The surface this nanobody covers on Stage V sporulation protein G, from Clostridia, has two parts: a helical face that mixes hydrophobic and charged side chains, and a glycine-rich loop beside it. All structures and effects here are computed predictions, and none has been checked by experiment.

The target sequence is: MATLDIRITSMYPPGSQGGTRAYASATIDGCFAVRGIKVVEGGKDGLFVSMPSRKNQDGYKEVCFPVTAEFREQLYSGVLNAYHQALTMAQAPAAPQQAAPEQEATGQQMAGM

The starting nanobody is: EVQLLESGGGEVQPGGSLRLSCAASGFVIGFVYLSWYRQAPGKQREWVSTISRKNSTSYAESVKGRFTISRDNAKNTLYLQMSSLRAEDTAVYYCARRRFGYHPSSSDPESYVWGQGTLVTVKP

Structure prediction before any mutation:
């Protein structure tokens, strides 16, 4: 079990960045940082996490990613939990926040049901 | 740690009702599809119902009109309201979420996070 420090670095209303709802960074065990992690509307399975990718001639390839199921669950759940917390703070009264885009960004239909 | 914990099973007469609960921890149920499955003695585990993150619901034909899937995002809990229960509904009921990184169309049981199950017995 690794130590993760995950931060939401930007958030977007639905449609303003295609399916992308947020960017995040993760610092692993205080010694390795990953930037450009995305929270994406993933259709059938809901929100998913997309790791940083590089476009090559034939498409996009992730440049880093979890290789064990256990770590994948830890990292991706952590990113989505951080995103949920950012959304919850954005729905608090009257405080403009960097992490506070559209309520319809979540499957909970938060506040806007 | 990601966990699912079912409860609410028990014995019931034919025509009766039960409400199953599935408490989730370690992830946000409002961001994912969630499903109920069941497994009768000696049979394979079968799909019962699914709810999307936008509250679109679907049901197996055998339970349509009798079972209702729902969730309470504030409690991070999934529910299955069962009514008009029949003997063939006797099974262990499981809630399930697809593991991250698995193909969305995979039906492999190892591609899911499962709870421990809760037994529903409909008396003959």
């Amino acid at each position: 079990m690794a130590t993760l420090d995950i931060r939401i670095t930007s958030m977007y209303p639905p449609g303003s960045q295609g399916g992308t709802r947020a960017y995040a960074s993760a610092t692993i065990d205080g010694c390795f940082a990953v930037r450009g992690i995305k929270v994406v509307e993933g259709g059938k399975d809901g929100l998913f996490v997309s790791m940083p990718s590089r476009k090559n001639q034939d498409g996009y390839k992730e440049v880093c990613f979890p290789v064990t199921a256990e770590f994948r669950e830890q990292l991706y759940s952590g990113v989505l939990n951080a995103y949920h917390q950012a959304l919850t703070m954005a729905q608090a009264p009257a405080a403009p926040q960097q992490a506070a885009p559209e309520q319809e960004a979540t499957g909970q239909q938060m506040a806007g049901m | 740690e990601v966990q699912l914990l079912e409860s609410g099973g028990g014995e019931v007469q034919p025509g009766g009702s039960l409400r199953l609960s599935c408490a989730a921890s370690g992830f946000v149920i409002g961001f994912v599809y969630l499903s109920w499955y069941r497994q009768a003695p000696g049979k394979q585990r079968e799909w019962v119902s699914t709810i999307s993150r936008k509250n679109s619901t679907s049901y197996a034909e055998s339970v349509k009109g009798r079972f209702t899937i729902s969730r309470d995002n504030a409690k991070n809990t999934l529910y299955l309201q069962m009514s008009s229960l029949r003997a063939e509904d006797t099974a262990v009921y499981y809630c399930a979420r697809r593991r991250f990184g698995y193909h969305p169309s995979s039906s492999d049981p190892e591609s899911y996070v499962w709870g421990q199950g809760t037994l529903v017995t409909v008396k003959p």

Numbering runs sequentially along each chain and follows no antibody scheme. Every mutation is in the binder, and each mutant is built on and compared with the current lead, initially the starting design.

The first mutant, F31->G, removes an aromatic side chain from CDR1. The starting design cannot be placed reliably on the target, so none of its residues has assignable partners. The mutation is predicted to be deleterious. The mutant is also unplaced, though glycine plausibly costs hydrophobic surface and loosens the loop.

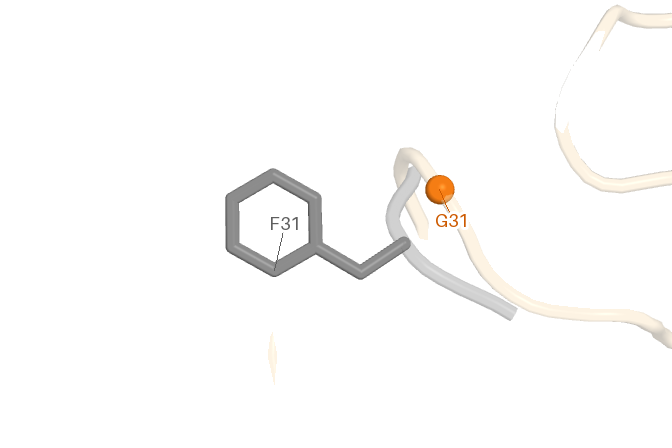
F31->G, with the old side chain gray and the new residue orange; target residues, blue in close-ups, are too distant to appear here. Each close-up shows one of several predicted models, with close polar atoms joined by dashes; the text counts only contacts that most of the models share.

R53->V trades a long, positive CDR2 side chain for a short, branched one. The prediction is deleterious, and no dependable pose emerges to explain it.

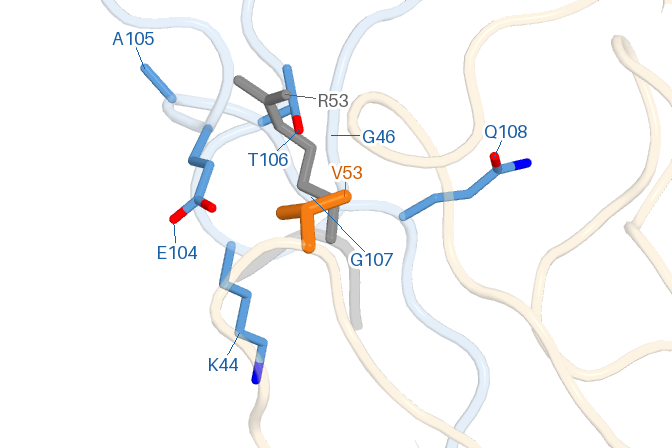
R53->V, with target residues including K44, G46 and E104.

Back in CDR1, F31->L keeps the position hydrophobic but gives up the ring. This is predicted to be deleterious. Contacts remain undefined, but hydrophobicity alone seems insufficient here.

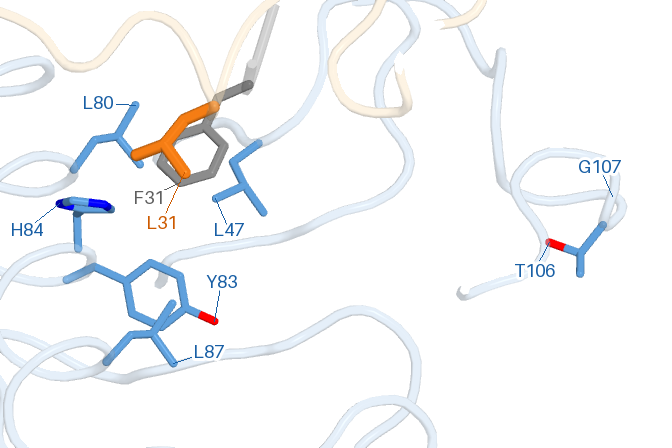
F31->L, with target L47, L80, Y83, H84 and L87.

F31->I offers the same volume as leucine, branched closer to the backbone. It too comes out deleterious in the prediction, without a settled pose. Neither aliphatic shape appears to replace the flat ring.

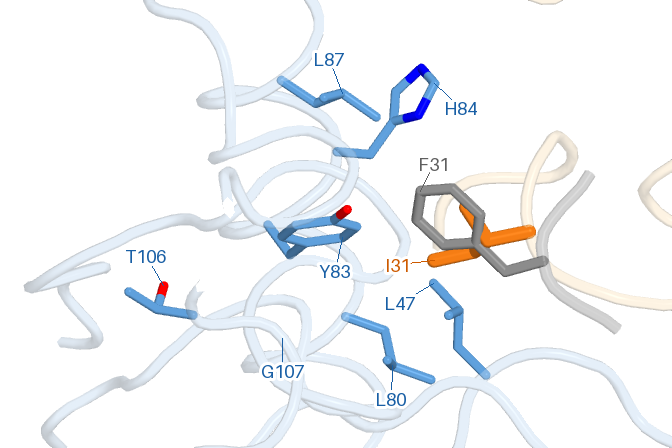
F31->I, shown with target L47, L80, Y83, H84 and L87.

In CDR3, Y102->K and P104->A together exchange an aromatic residue for a charged one and release a proline's backbone constraint. The pair is predicted to be deleterious. The docking stays uncertain, and the two effects cannot be separated.

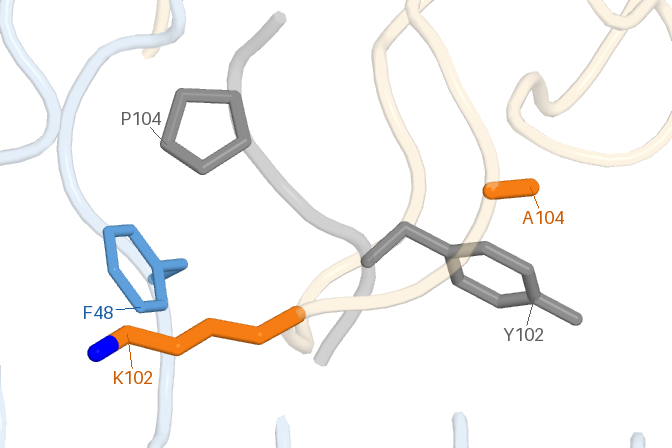
Y102->K and P104->A, with target F48.

The next mutant combines N55->H, which puts an imidazole in CDR2, with F100->Y, which adds a hydroxyl to a CDR3 ring. The computed effect is deleterious, with no trustworthy contacts to implicate either mutation.

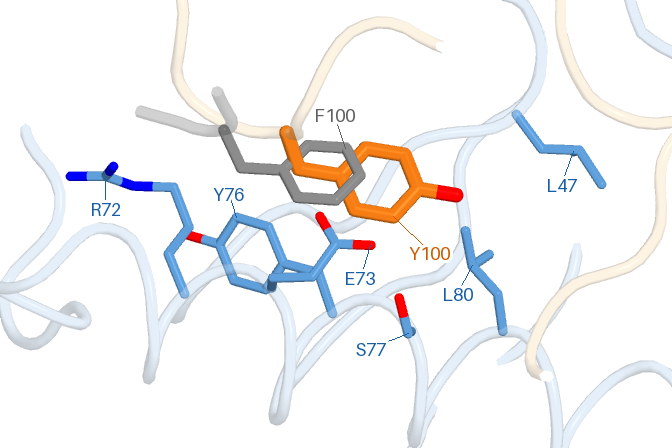
The F100->Y mutation of this pair, with target R72, E73, Y76, S77 and L80.

Y33->G with F100->I removes an aromatic ring from both CDR1 and CDR3. This is predicted to be deleterious as well. The mutant has no clear placement, and either loss could be responsible.

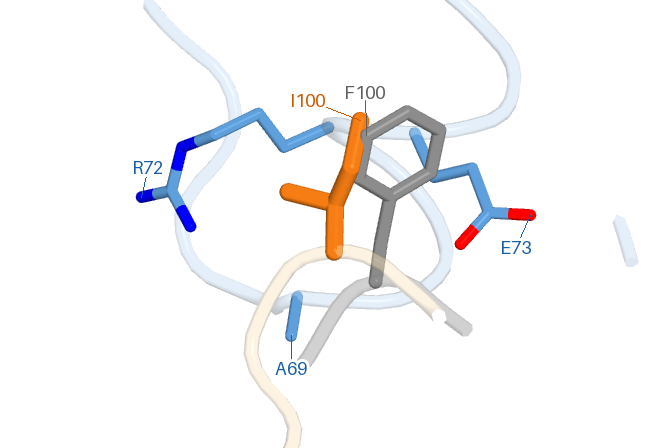
F100->I, with target A69, R72 and E73.

F100->Y now comes alone, leaving N55 intact. Again the prediction is deleterious. Although the pose is unresolved, the hydroxyl is enough to incur a penalty, perhaps because this position prefers a wholly nonpolar ring.

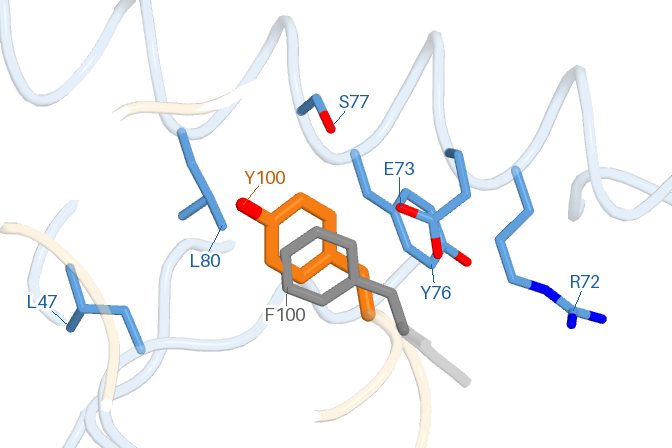
F100->Y alone, with target L47, R72, E73, Y76, S77 and L80.

R53->F replaces the CDR2 arginine with an uncharged aromatic. It is predicted to be deleterious, and the structure is too uncertain to say why.

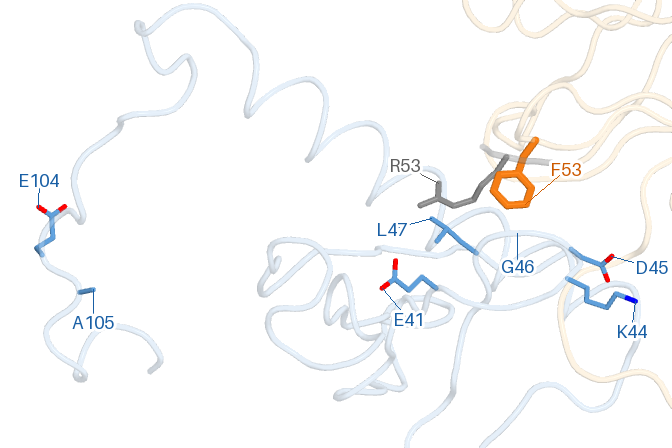
R53->F, with target E41, K44, D45, G46 and L47.

V32->L lengthens a CDR1 side chain by one carbon, at a position whose partners are likewise unknown. The mutation is predicted to be beneficial, and this mutant becomes the current lead. The binder now has a well-defined pose, in which L32 only grazes target L47 and L80. So little contact suggests an indirect effect, perhaps on how CDR1 presents its other residues.

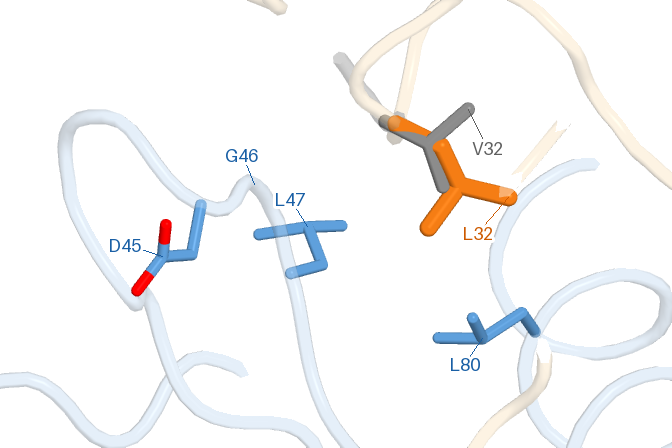
V32->L, with target D45, G46, L47 and L80.

With L32 in place, F31->I is tried again. In the current lead, F31 rests against target L47, L80, Y83, H84 and L87, and its backbone hydrogen-bonds to that of L47. Isoleucine is predicted to be strongly deleterious. The defined pose is lost, probably because a smaller, branched side chain cannot span this broad patch between loop and helix.

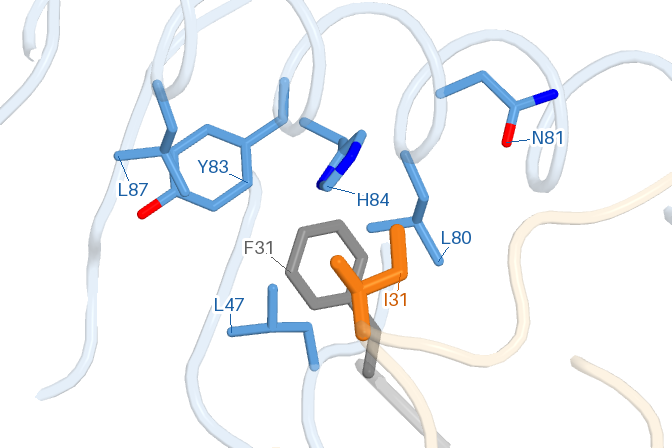
F31->I, with target L47, L80, N81, Y83, H84 and L87.

R53->Y replaces an arginine that forms a salt bridge with target E41 and lies against G46 and L47. The predicted effect is neutral, so the current lead stands. Y53 retains the G46 and L47 contacts, while the pose shifts: binder K54 pairs with target E41, and binder Y33 gains contact with target G46 and a main-chain hydrogen bond to D45. These additions may offset the loss of the arginine.

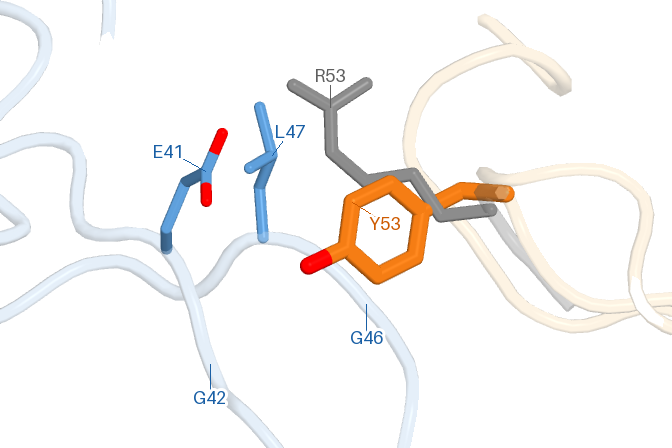
R53->Y, with target E41, G42, G46 and L47.

F100->H alters a ring that lies along the target helix, against R72, E73, Y76, S77 and L80, while the F100 backbone hydrogen-bonds to E73. The prediction is strongly deleterious, and the binder can no longer be placed with confidence. Histidine is probably too small and polar for this site.

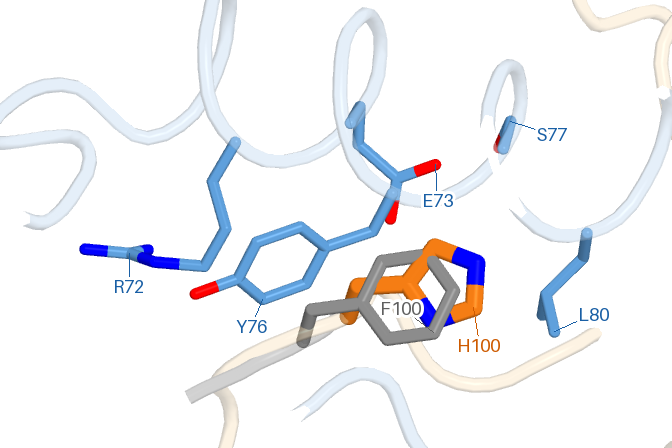
F100->H, with target R72, E73, Y76, S77 and L80.

F100->I presents a nonpolar, aliphatic side chain to the same helical patch. It is also predicted to be strongly deleterious, leaving no reliable pose. Shape seems to matter as well as polarity, since isoleucine lacks a flat face to lay on the helix.

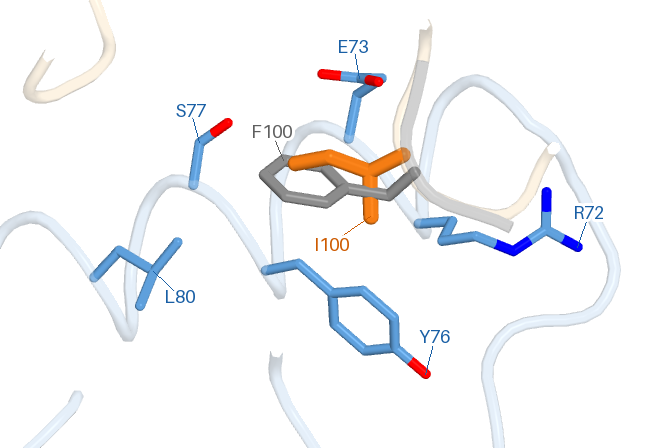
F100->I, overlaid with target R72, E73, Y76, S77 and L80.

V28->S and F100->A shrink two side chains, the CDR1 valine that touches target H84 and the phenylalanine on the helix. Together they are predicted to be strongly deleterious, and the docking becomes indeterminate. The other F100 mutants make the alanine a likely cause, but the serine's share is unknown.

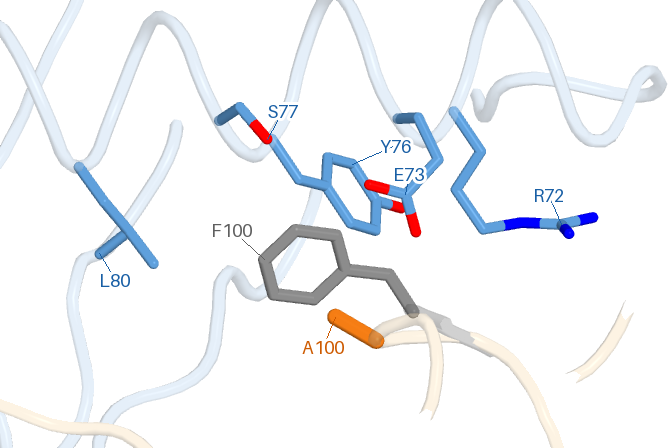
The F100->A mutation of this pair, with target R72, E73, Y76, S77 and L80.

F31->Y with R53->Y adds a hydroxyl to the ring on the target's L47 and L80 patch and removes the arginine paired with target E41. The computed outcome is strongly deleterious, with no credible pose. Since R53->Y alone is neutral, suspicion falls on Y31, whose hydroxyl may be crowded or buried without a partner.

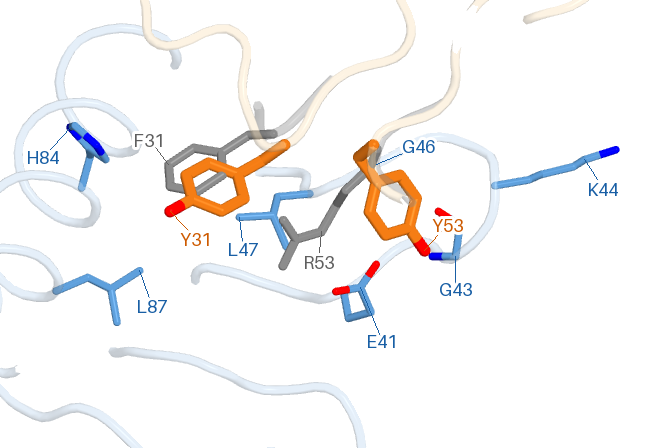
F31->Y and R53->Y, with target E41, G46, L47, H84 and L87.

Next, L34->I accompanies R53->Y. L34, in CDR1, has no persistent target contact, whereas R53 engages target E41, G46 and L47. The combination is predicted to be beneficial, and both mutations pass into the current lead. Y53 sits against target G46 and L47 and hydrogen-bonds to the G42 backbone. Binder V28 now reaches target N81, and binder Y33 gains contact with target G46 and a main-chain hydrogen bond to D45. I34 has no lasting contact either, yet it is all that separates this mutant from the neutral R53->Y. It may adjust the packing beneath CDR1, possibly in concert with the tyrosine.

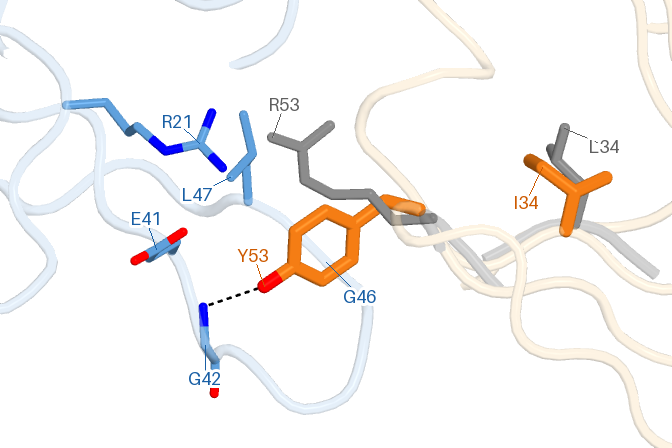
L34->I and R53->Y, with target R21, E41, G42, G46 and L47.

F100->E puts a carboxylate where the ring still covers its helical patch, with backbone hydrogen bonds to target R72 and E73. This is predicted to be strongly deleterious, and the pose is no longer defined. Burying a charge is costly, and target E73 may repel it too.

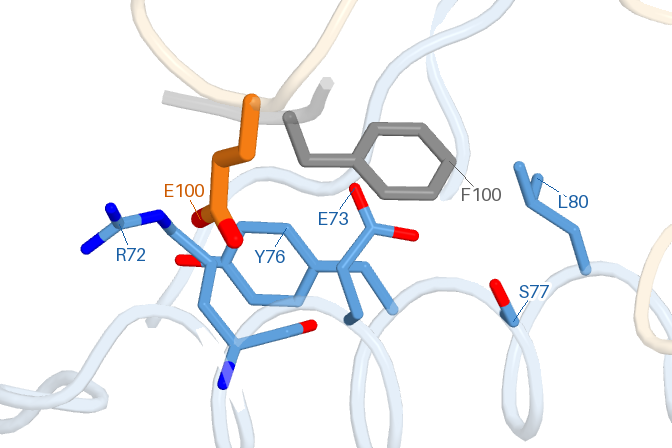
F100->E, with target R72, E73, Y76, S77 and L80.

Y33->S shortens a CDR1 residue that leans on target K44, D45 and G46 and shares a main-chain hydrogen bond with D45. The prediction is beneficial, making this the current lead. S33 keeps the hydrogen bond but sheds the packing. Binder Y53 exchanges contact with target L47 for D45, and binder R99 picks up target E73. The useful interaction at position 33 thus seems to belong to the backbone, and a smaller side chain may let the target loop settle more comfortably.

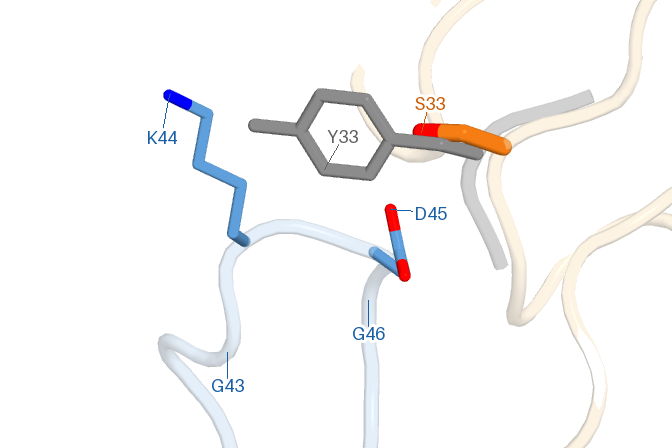
Y33->S, with target G43, K44, D45 and G46.

The best design overall carries V32->L, Y33->S, L34->I and R53->Y. It is predicted to be far better than the start, with a confidently modelled interface.

Its sequence is: EVQLLESGGGEVQPGGSLRLSCAASGFVIGFLSISWYRQAPGKQREWVSTISYKNSTSYAESVKGRFTISRDNAKNTLYLQMSSLRAEDTAVYYCARRRFGYHPSSSDPESYVWGQGTLVTVKP

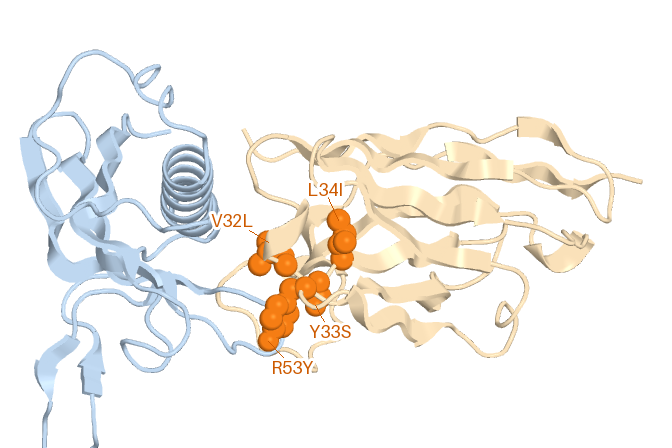
The final complex, with the target pale blue, the binder pale orange and the side chains that differ from the start as orange spheres.

For this target, the predictions favor a binder with two phenylalanine anchors. F31 bridges target L47 and the helical residues L80, Y83 and H84, while F100 covers target R72, E73, Y76, S77 and L80. Every mutant that replaces either ring fares worse, so smaller, aliphatic or polar substitutes are best avoided, and even tyrosine is disfavored. Around these anchors, binder R97 and R98 form modelled salt bridges with target E73 and D45 respectively, though no mutant tests them, and binder V28 touches target N81 and H84.

At the target's glycine-rich loop, the predictions favor main-chain pairing, from binder positions 31 and 33 to target L47 and D45. That arrangement goes with leucine at binder position 32, a small serine at 33, and isoleucine at 34 combined with tyrosine at 53, where valine and phenylalanine both fall short of arginine in the starting design. The favored approach is to keep both rings and tune the residues that shape CDR1, including those that hardly meet the target.